# A nanobody against a DUF4411 domain-containing protein

The nanobody covers a surface of helices and loops on its target, a DUF4411 domain-containing protein, where hydrophobic side chains lie among charged ones. All structures and binding outcomes here are computed, and none is measured.

Target sequence: MEKQERLFYKTIYCIDSNSLINITRYPGYPRELFPSIWNKLENMVNESELISQVEVFRELKRKEDKILEWCKQNKNMFKDINERQIKEVKNVKTKYNPNYWEMKTNDKSGHWADPWLISLSICEKTNTATIIIVTDEKNAENHIPYIANYFNIRCLNLIGFFKNIGIKC

Starting nanobody: QVQLVESGGGLVQPRGSLRLSCAASGFTSEPYSWSWYRQAPGKEREMVSTIYVVLEETNYSDSVKGRFTISRDNAKNTVYLHMNSLKPEDTAVYYCNALALEGVPWGQGTQVTVSS

Structure prediction before any mutation:
Amino acid sequence: MEKQERLFYKTIYCIDSNSLINITRYPGYPRELFPSIWNKLENMVNESELISQVEVFRELKRKEDKILEWCKQNKNMFKDINERQIKEVKNVKTKYNPNYWEMKTNDKSGHWADPWLISLSICEKTNTATIIIVTDEKNAENHIPYIANYFNIRCLNLIGFFKNIGIKC
Amino acid sequence: QVQLVESGGGLVQPRGSLRLSCAASGFTSEPYSWSWYRQAPGKEREMVSTIYVVLEETNYSDSVKGRFTISRDNAKNTVYLHMNSLKPEDTAVYYCNALALEGVPWGQGTQVTVSS
């Protein structure tokens, strides 16, 4: 029974806005030149193996990066807010420095995706699903890896993500 | 305090039209989605339509699809339900709600009556 359950284990990647932007920049995979990589990403979106959160989409809209066109064609990867995420984001808040939280939430834009991405990751975690956050942020106070660790959610940087899904960098 | 107030209900003849409004106040941030529900006497409350703010998508129950339209005016913090080709079966109290950081507030409802 245990061995059979491990054969159906699924890994879901939750990706932040900077990592999405950097796909075309940091490993240098422009869509026009690397269609097979982008097809793999789209397949992962369609299989619910690559997800993100609607506040990440909102951040991408503000940055007006060219990745936004691809994101609009793959809107289903951006999971909308629900009541479970609202409950979990309140738990996530408790792990931030309060002054830092105040500063980020009082920003004129009012939209800061990090806590919502972590909240989504908590909500998607199941007995049969491993959740990994994709972020290039360092493991430092108030940053995604530091906060996610309180909830036993692993992080990979973008290069680590590509290696894990079998793409050579 | 978060508050939703519906208006625009009334008595209308069959095949007529109405526009319901749902005005919001007291939210610290914009709601993530808005929904219209309705409840006829002796029946369960049912979803009519939902509008999702960030992805800009709408959803309709099969019973109203093609006749009703949900829309949003962000500047007025108001959501509308445009009801056309009204039928006696549409008679109900119509409620709006919103999904927000503050919770899932509901309005008090507005009565729509379609004469038979």
């Amino acid at each position: 029974m245990e061995k059979q359950e491990r054969l159906f284990y699924k890994t879901i990647y939750c990706i932040d806005s900077n990592s999405l932007i950097n796909i075309t920049r940091y490993p240098g995979y422009p869509r026009e030149l690397f269609p097979s990589i982008w097809n793999k990403l789209e397949n992962m979106v369609n299989e619910s193996e690559l997800i993100s959160q609607v506040e990440v989409f909102r951040e991408l809209k503000r940055k007006e990066d060219k990745i936004l066109e691809w994101c609009k064609q793959n809107k289903n990867m951006f999971k909308d807010i629900n009541e479970r995420q609202i409950k979990e984001v309140k738990n996530v808040k408790t792990k931030y420095n309060p002054n830092y939280w105040e500063m980020k939430t009082n920003d004129k834009s009012g939209h800061w995706a990090d806590p919502w991405l972590i909240s989504l990751s908590i909500c998607e975690k199941t007995n049969t699903a491993t959740i990994i956050i994709v972020t290039d942020e360092k493991n430092a106070e108030n940053h995604i890896p530091y906060i996610a660790n309180y909830f036993n959610i692993r992080c990979l940087n973008l290069i680590g993500f590509f290696k894990n899904i079998g793409i050579k960098c | 305090q978060v508050q939703l107030v519906e208006s625009g209900g009334g008595l209308v003849q069959p095949r007529g039209s109405l526009r319901l409004s749902c005005a919001a106040s007291g939210f610290t941030s914009e709601p993530y989605s808005w929904s219209w529900y309705r409840q006829a006497p002796g029946k369960e409350r049912e979803m009519v339509s939902t509008i999702y703010v960030v992805l800009e998508e709408t959803n309709y129950s099969d019973s109203v699809k093609g006749r009703f339209t949900i829309s949003r005016d962000n500047a007025k913090n108001t959501v509308y339900l445009h009801m056309n080709s009204l039928k006696p079966e549409d008679t109900a109290v119509y409620y709006c709600n919103a999904l927000a950081l503050e919770g899932v507030p509901w309005g008090q409802g507005t009565q729509v009556t379609v004469s038979s």

Residues are numbered sequentially along each chain, without an antibody numbering scheme. The binder's CDR2 meets target Val54, Phe57, Arg58, Lys61 and Lys75, while CDR1 and CDR3 together cover target Ile81, Glu83, Ile86 and Trp116. Each variant is compared with the parent sequence, the best design up to that point.

## CDR2 and the neighboring loops

The first variant combines L55I and L101K. Binder Leu55 packs against target Val54 and Phe57 and makes a backbone hydrogen bond to Lys75, while binder Leu101 rests on target Trp116. When the pair is modeled, the complex is destabilized. No reliable pose emerges; altered branching at 55 or a charge at 101 could each disturb hydrophobic packing.

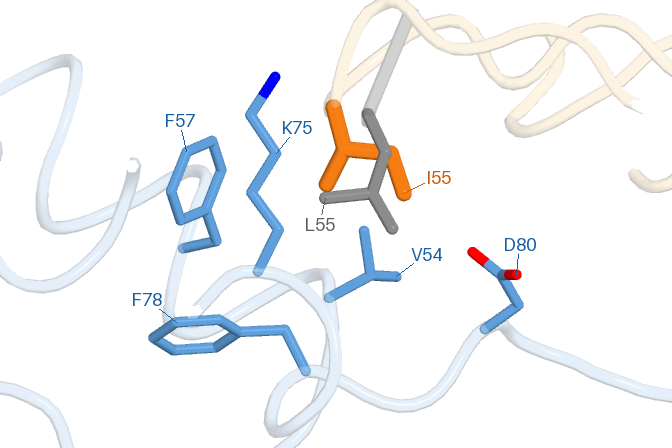
L55I near target Val54, Phe57 and Lys75, with the old side chain gray, the new one orange and target residues blue. These views use one predicted model apiece and draw its polar contacts as dashes; a bond that most other predictions lack is treated as absent in the text.

S29G and Y52F change binder Ser29, which has no lasting target contact, and Tyr52, which grazes target Asp80. The pair is worth a look because it improves predicted binding. Gly29 makes no steady contact either, but Phe52 packs against Asp80, and binder Tyr32 and Leu99 gain target Ile86 and Glu83, respectively. Losing the hydroxyl may let the ring settle closer, though the glycine could also contribute. Both changes enter the parent sequence.

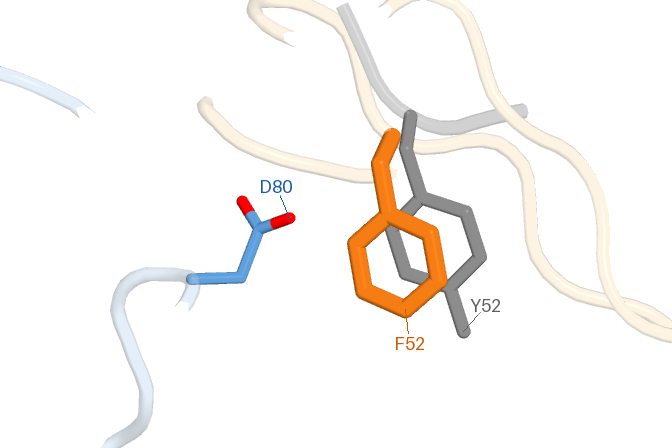
Y52F beside target Asp80.

F52V and E56R replace that ring on target Asp80 and binder Glu56, which now only brushes target Lys61. With these changes, the predicted interaction is undermined. The pose becomes uncertain, perhaps because valine lacks the ring's reach or because arginine brings positive charge toward Lys61.

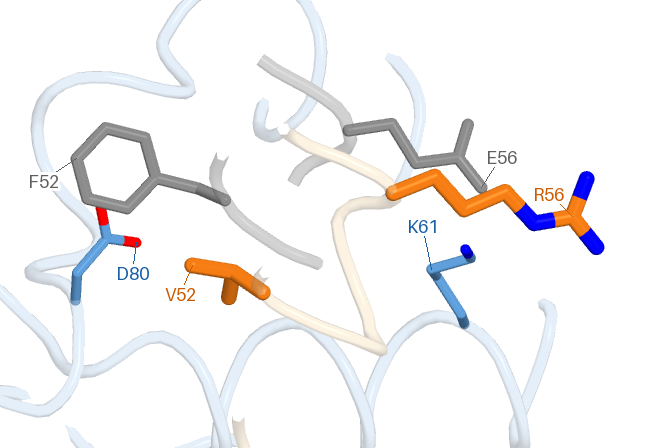
F52V and E56R with target Asp80 and Lys61.

F52E and V54M alter the same ring and binder Val54, which lies against target Val54 and Arg58. Modeling them leaves the complex strongly destabilized. There is no dependable pose to inspect, but glutamate may repel target Asp80, and methionine may be too long for its site.

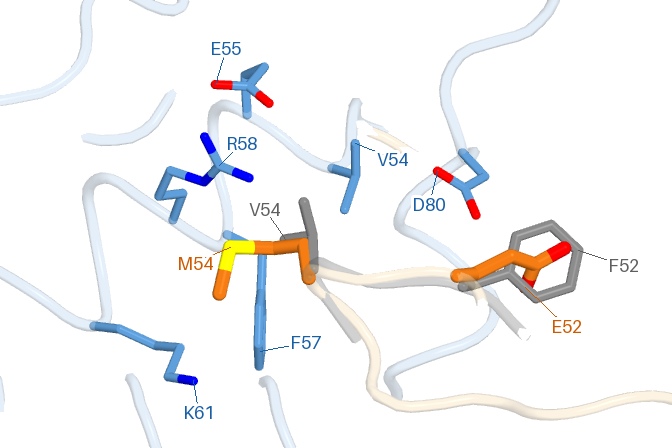
V54M and F52E with target Val54, Arg58 and Asp80.

L55K and L99K exchange two binder leucines, one on target Val54 and Phe57, the other on target Ile81, Asn82, Glu83 and Ile86. This variant deserves attention because it severely impairs predicted binding. The model cannot place it confidently, plausibly because burying lysine at either site costs favorable interactions with water.

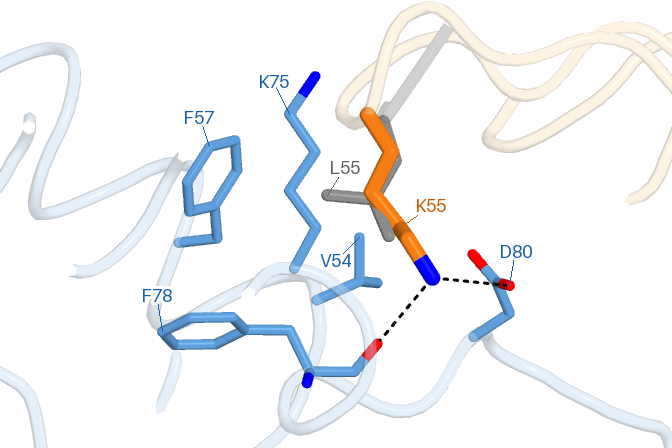
L55K near target Val54, Phe57 and Lys75.

## Around the target's Asp80 to Ile86 stretch

F52V returns with A100D, changing the ring on target Asp80 and an alanine in light contact with target Ile86. Owing to these changes, the modeled interaction is badly undermined. No convincing pose results. Beyond the lost ring, a carboxylate beside Ile86 may be costly.

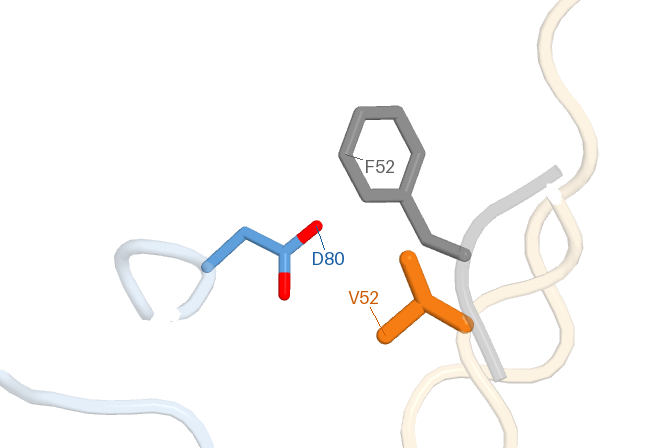
F52V beside target Asp80.

L99I and L101Q change the leucine spanning target Ile81 to Ile86 and the leucine on target Trp116. When both are modeled, the complex is destabilized. The binder's placement is unresolved. Polar glutamine may cover the tryptophan poorly, but this variant alone cannot separate the two changes.

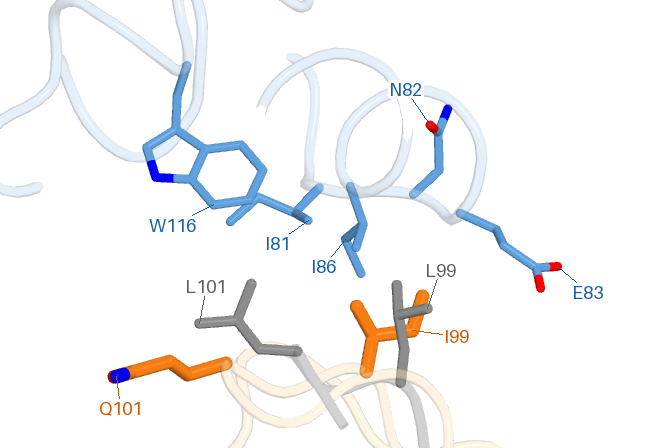
L99I and L101Q with target Ile81, Ile86 and Trp116.

S33N and L99I alter binder Ser33, which has no steady target contact, and the same Leu99 on target Ile81 to Ile86. The combination merits a look because it improves predicted binding. Asn33 hydrogen-bonds to target Asp80, while Ile99 only skims Ile81, Asn82 and Ile86. Binder Tyr32 trades its packing on Ile86 for a hydrogen bond to target Glu55, and binder Glu57 meets target Lys75. The new polar contacts may outweigh the looser packing, and isoleucine's tolerance here casts suspicion on L101Q in the preceding variant. Both changes are kept.

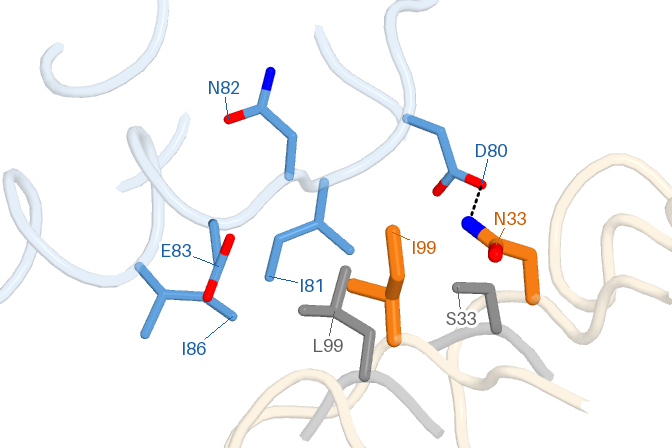
L99I and S33N with target Asp80, Ile81, Asn82 and Ile86.

## The target's Phe57 and Trp116 patches

N33R and L55E replace the asparagine bonded to target Asp80 and the leucine on target Val54 and Phe57. As a result, the computed interaction is greatly weakened. No trustworthy pose is found. Arginine might pair with Asp80 but may be too bulky, and glutamate is a poor match for a hydrophobic patch.

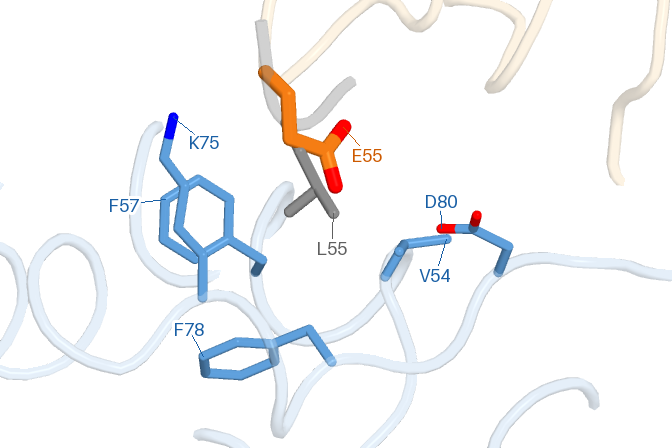
L55E near target Val54, Phe57 and Lys75.

L55V and L101H change the leucines on target Phe57 and Trp116. In the model, the complex is sharply destabilized. With the pose in doubt, the cause is an inference: valine may fall short of its patch, or the more polar histidine may fit poorly against Trp116.

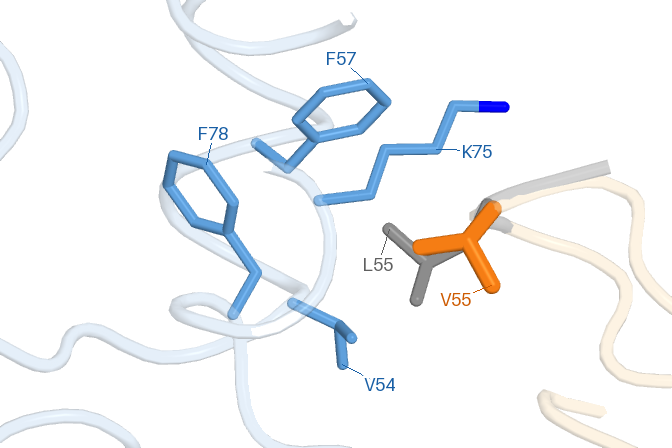
L55V near target Val54, Phe57 and Lys75.

## CDR3 and the rim of the interface

A100S and V104I enlarge binder Ala100, which grazes target Ile86, and Val104, which packs against target Glu83. This variant is of interest because it improves predicted binding. Ser100 and Ile104 keep the same partners, so the contacts do not explain the gain. Both join the parent sequence.

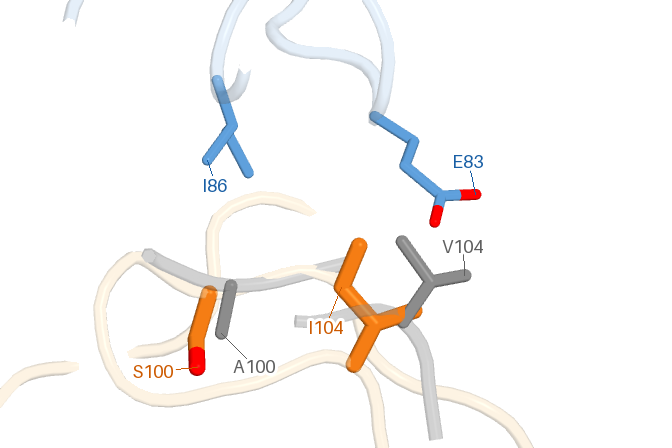
V104I and A100S with target Glu83 and Ile86.

P31I and V54I change binder Pro31, which has no stable target contact, and binder Val54, which packs on target Val54 and Arg58 and here makes a backbone hydrogen bond to Lys61. Due to these changes, the predicted interaction is reinforced. Ile54 keeps the packing without that bond, and Ile31 gains no steady contact. Binder Glu30 forms a salt bridge with target Arg58, despite approaching the like-charged target Glu55. Binder Asn33 bonds to the backbone of target Ile81, while Tyr32 loses its contacts with Glu55. Removing proline may let CDR1 rearrange, though neither change is tested alone. Both carry forward.

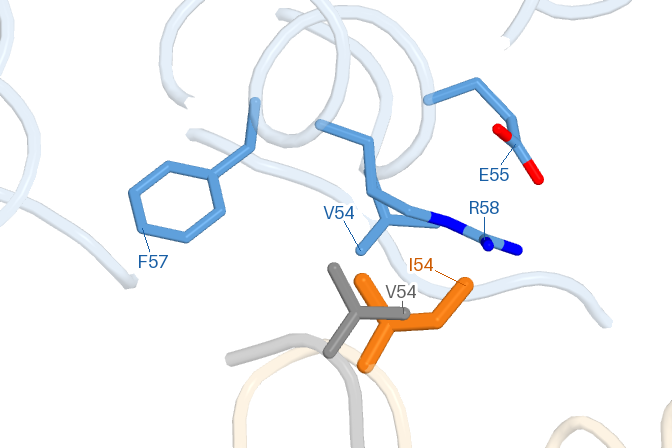
V54I with target Val54, Glu55, Phe57 and Arg58.

E57T and I99V shorten binder Glu57, now barely in contact with target Lys75, and Ile99, now packed on target Asn82. When they are modeled, the complex is stabilized. Thr57 remains marginal, while Val99 packs against both Ile81 and Asn82. The smaller side chain may seat better, although threonine's share is unknown. The parent sequence takes both.

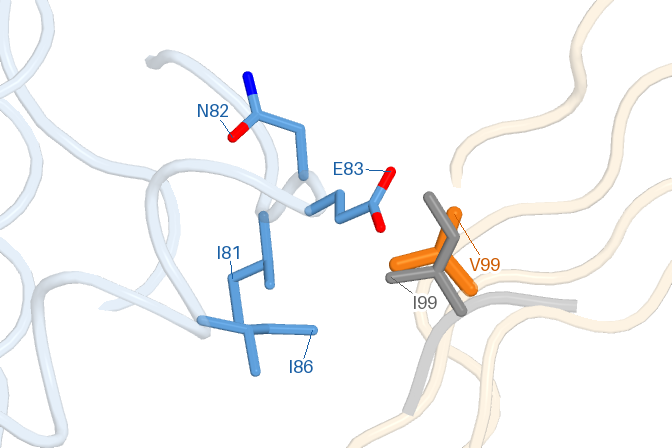
I99V with target Ile81, Asn82, Glu83 and Ile86.

## The hydrophobic contacts of CDR2 and CDR3

I54F and L55G replace the adjacent binder residues covering target Val54, Phe57 and Arg58. The pair is worth examining because it drastically impairs predicted binding. No clear pose remains. Phenylalanine may crowd its site, while glycine removes a packing side chain and may loosen the loop.

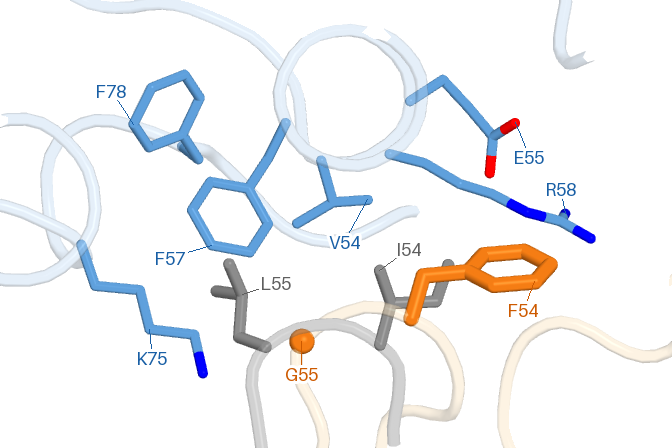
I54F and L55G with target Val54, Phe57, Arg58 and Lys75.

L55Y and L101I change the leucine on target Val54 and Phe57 and the leucine that now touches both target Ile86 and Trp116. With them, the predicted interaction is heavily undermined. The model settles on no firm pose. Both replacements offer hydrophobic surface, which suggests that shape also matters at one or both sites.

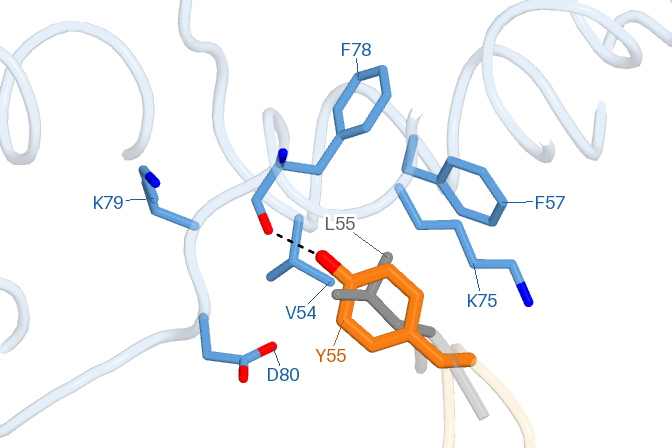
L55Y near target Val54, Phe57 and Lys75.

## What the target wants from a binder

The best design is the parent sequence reached with E57T and I99V. It is predicted to bind far better than the starting nanobody, with a confidently modeled interface.

Final nanobody: QVQLVESGGGLVQPRGSLRLSCAASGFTGEIYNWSWYRQAPGKEREMVSTIFVILETTNYSDSVKGRFTISRDNAKNTVYLHMNSLKPEDTAVYYCNAVSLEGIPWGQGTQVTVSS

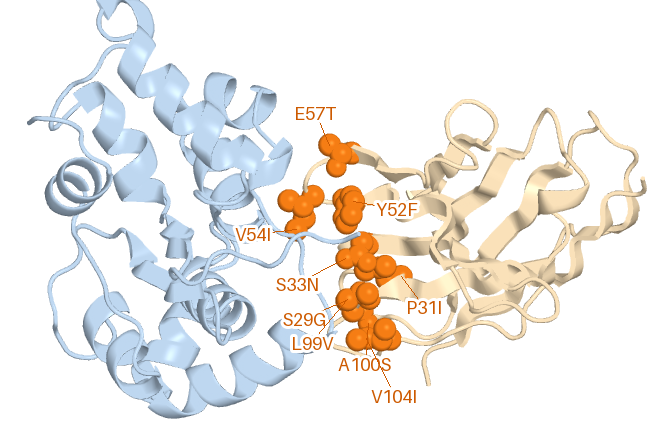
The final complex, with the target pale blue, the binder pale orange and side chains that differ from the start as orange spheres.

The predictions favor leucine at binder 55, against target Val54 and Phe57, and at binder 101, against target Ile86 and Trp116. Every variant replacing either fares worse, although each carries two changes. They also favor a ring at binder 52 on target Asp80, and compact branched side chains: Ile54 on target Val54 and Arg58, Val99 on Ile81 and Asn82, and Ile104 on Glu83.

In CDR1, the favored arrangement has binder Tyr32 packing on target Ile81, Asn33 hydrogen-bonding to that residue's backbone, and Glu30 pairing with target Arg58.

The predictions argue against new charges at the packing positions, against losing the ring at binder 52, and against methionine or phenylalanine at binder 54. Even similar hydrophobic replacements for the two leucines call for caution.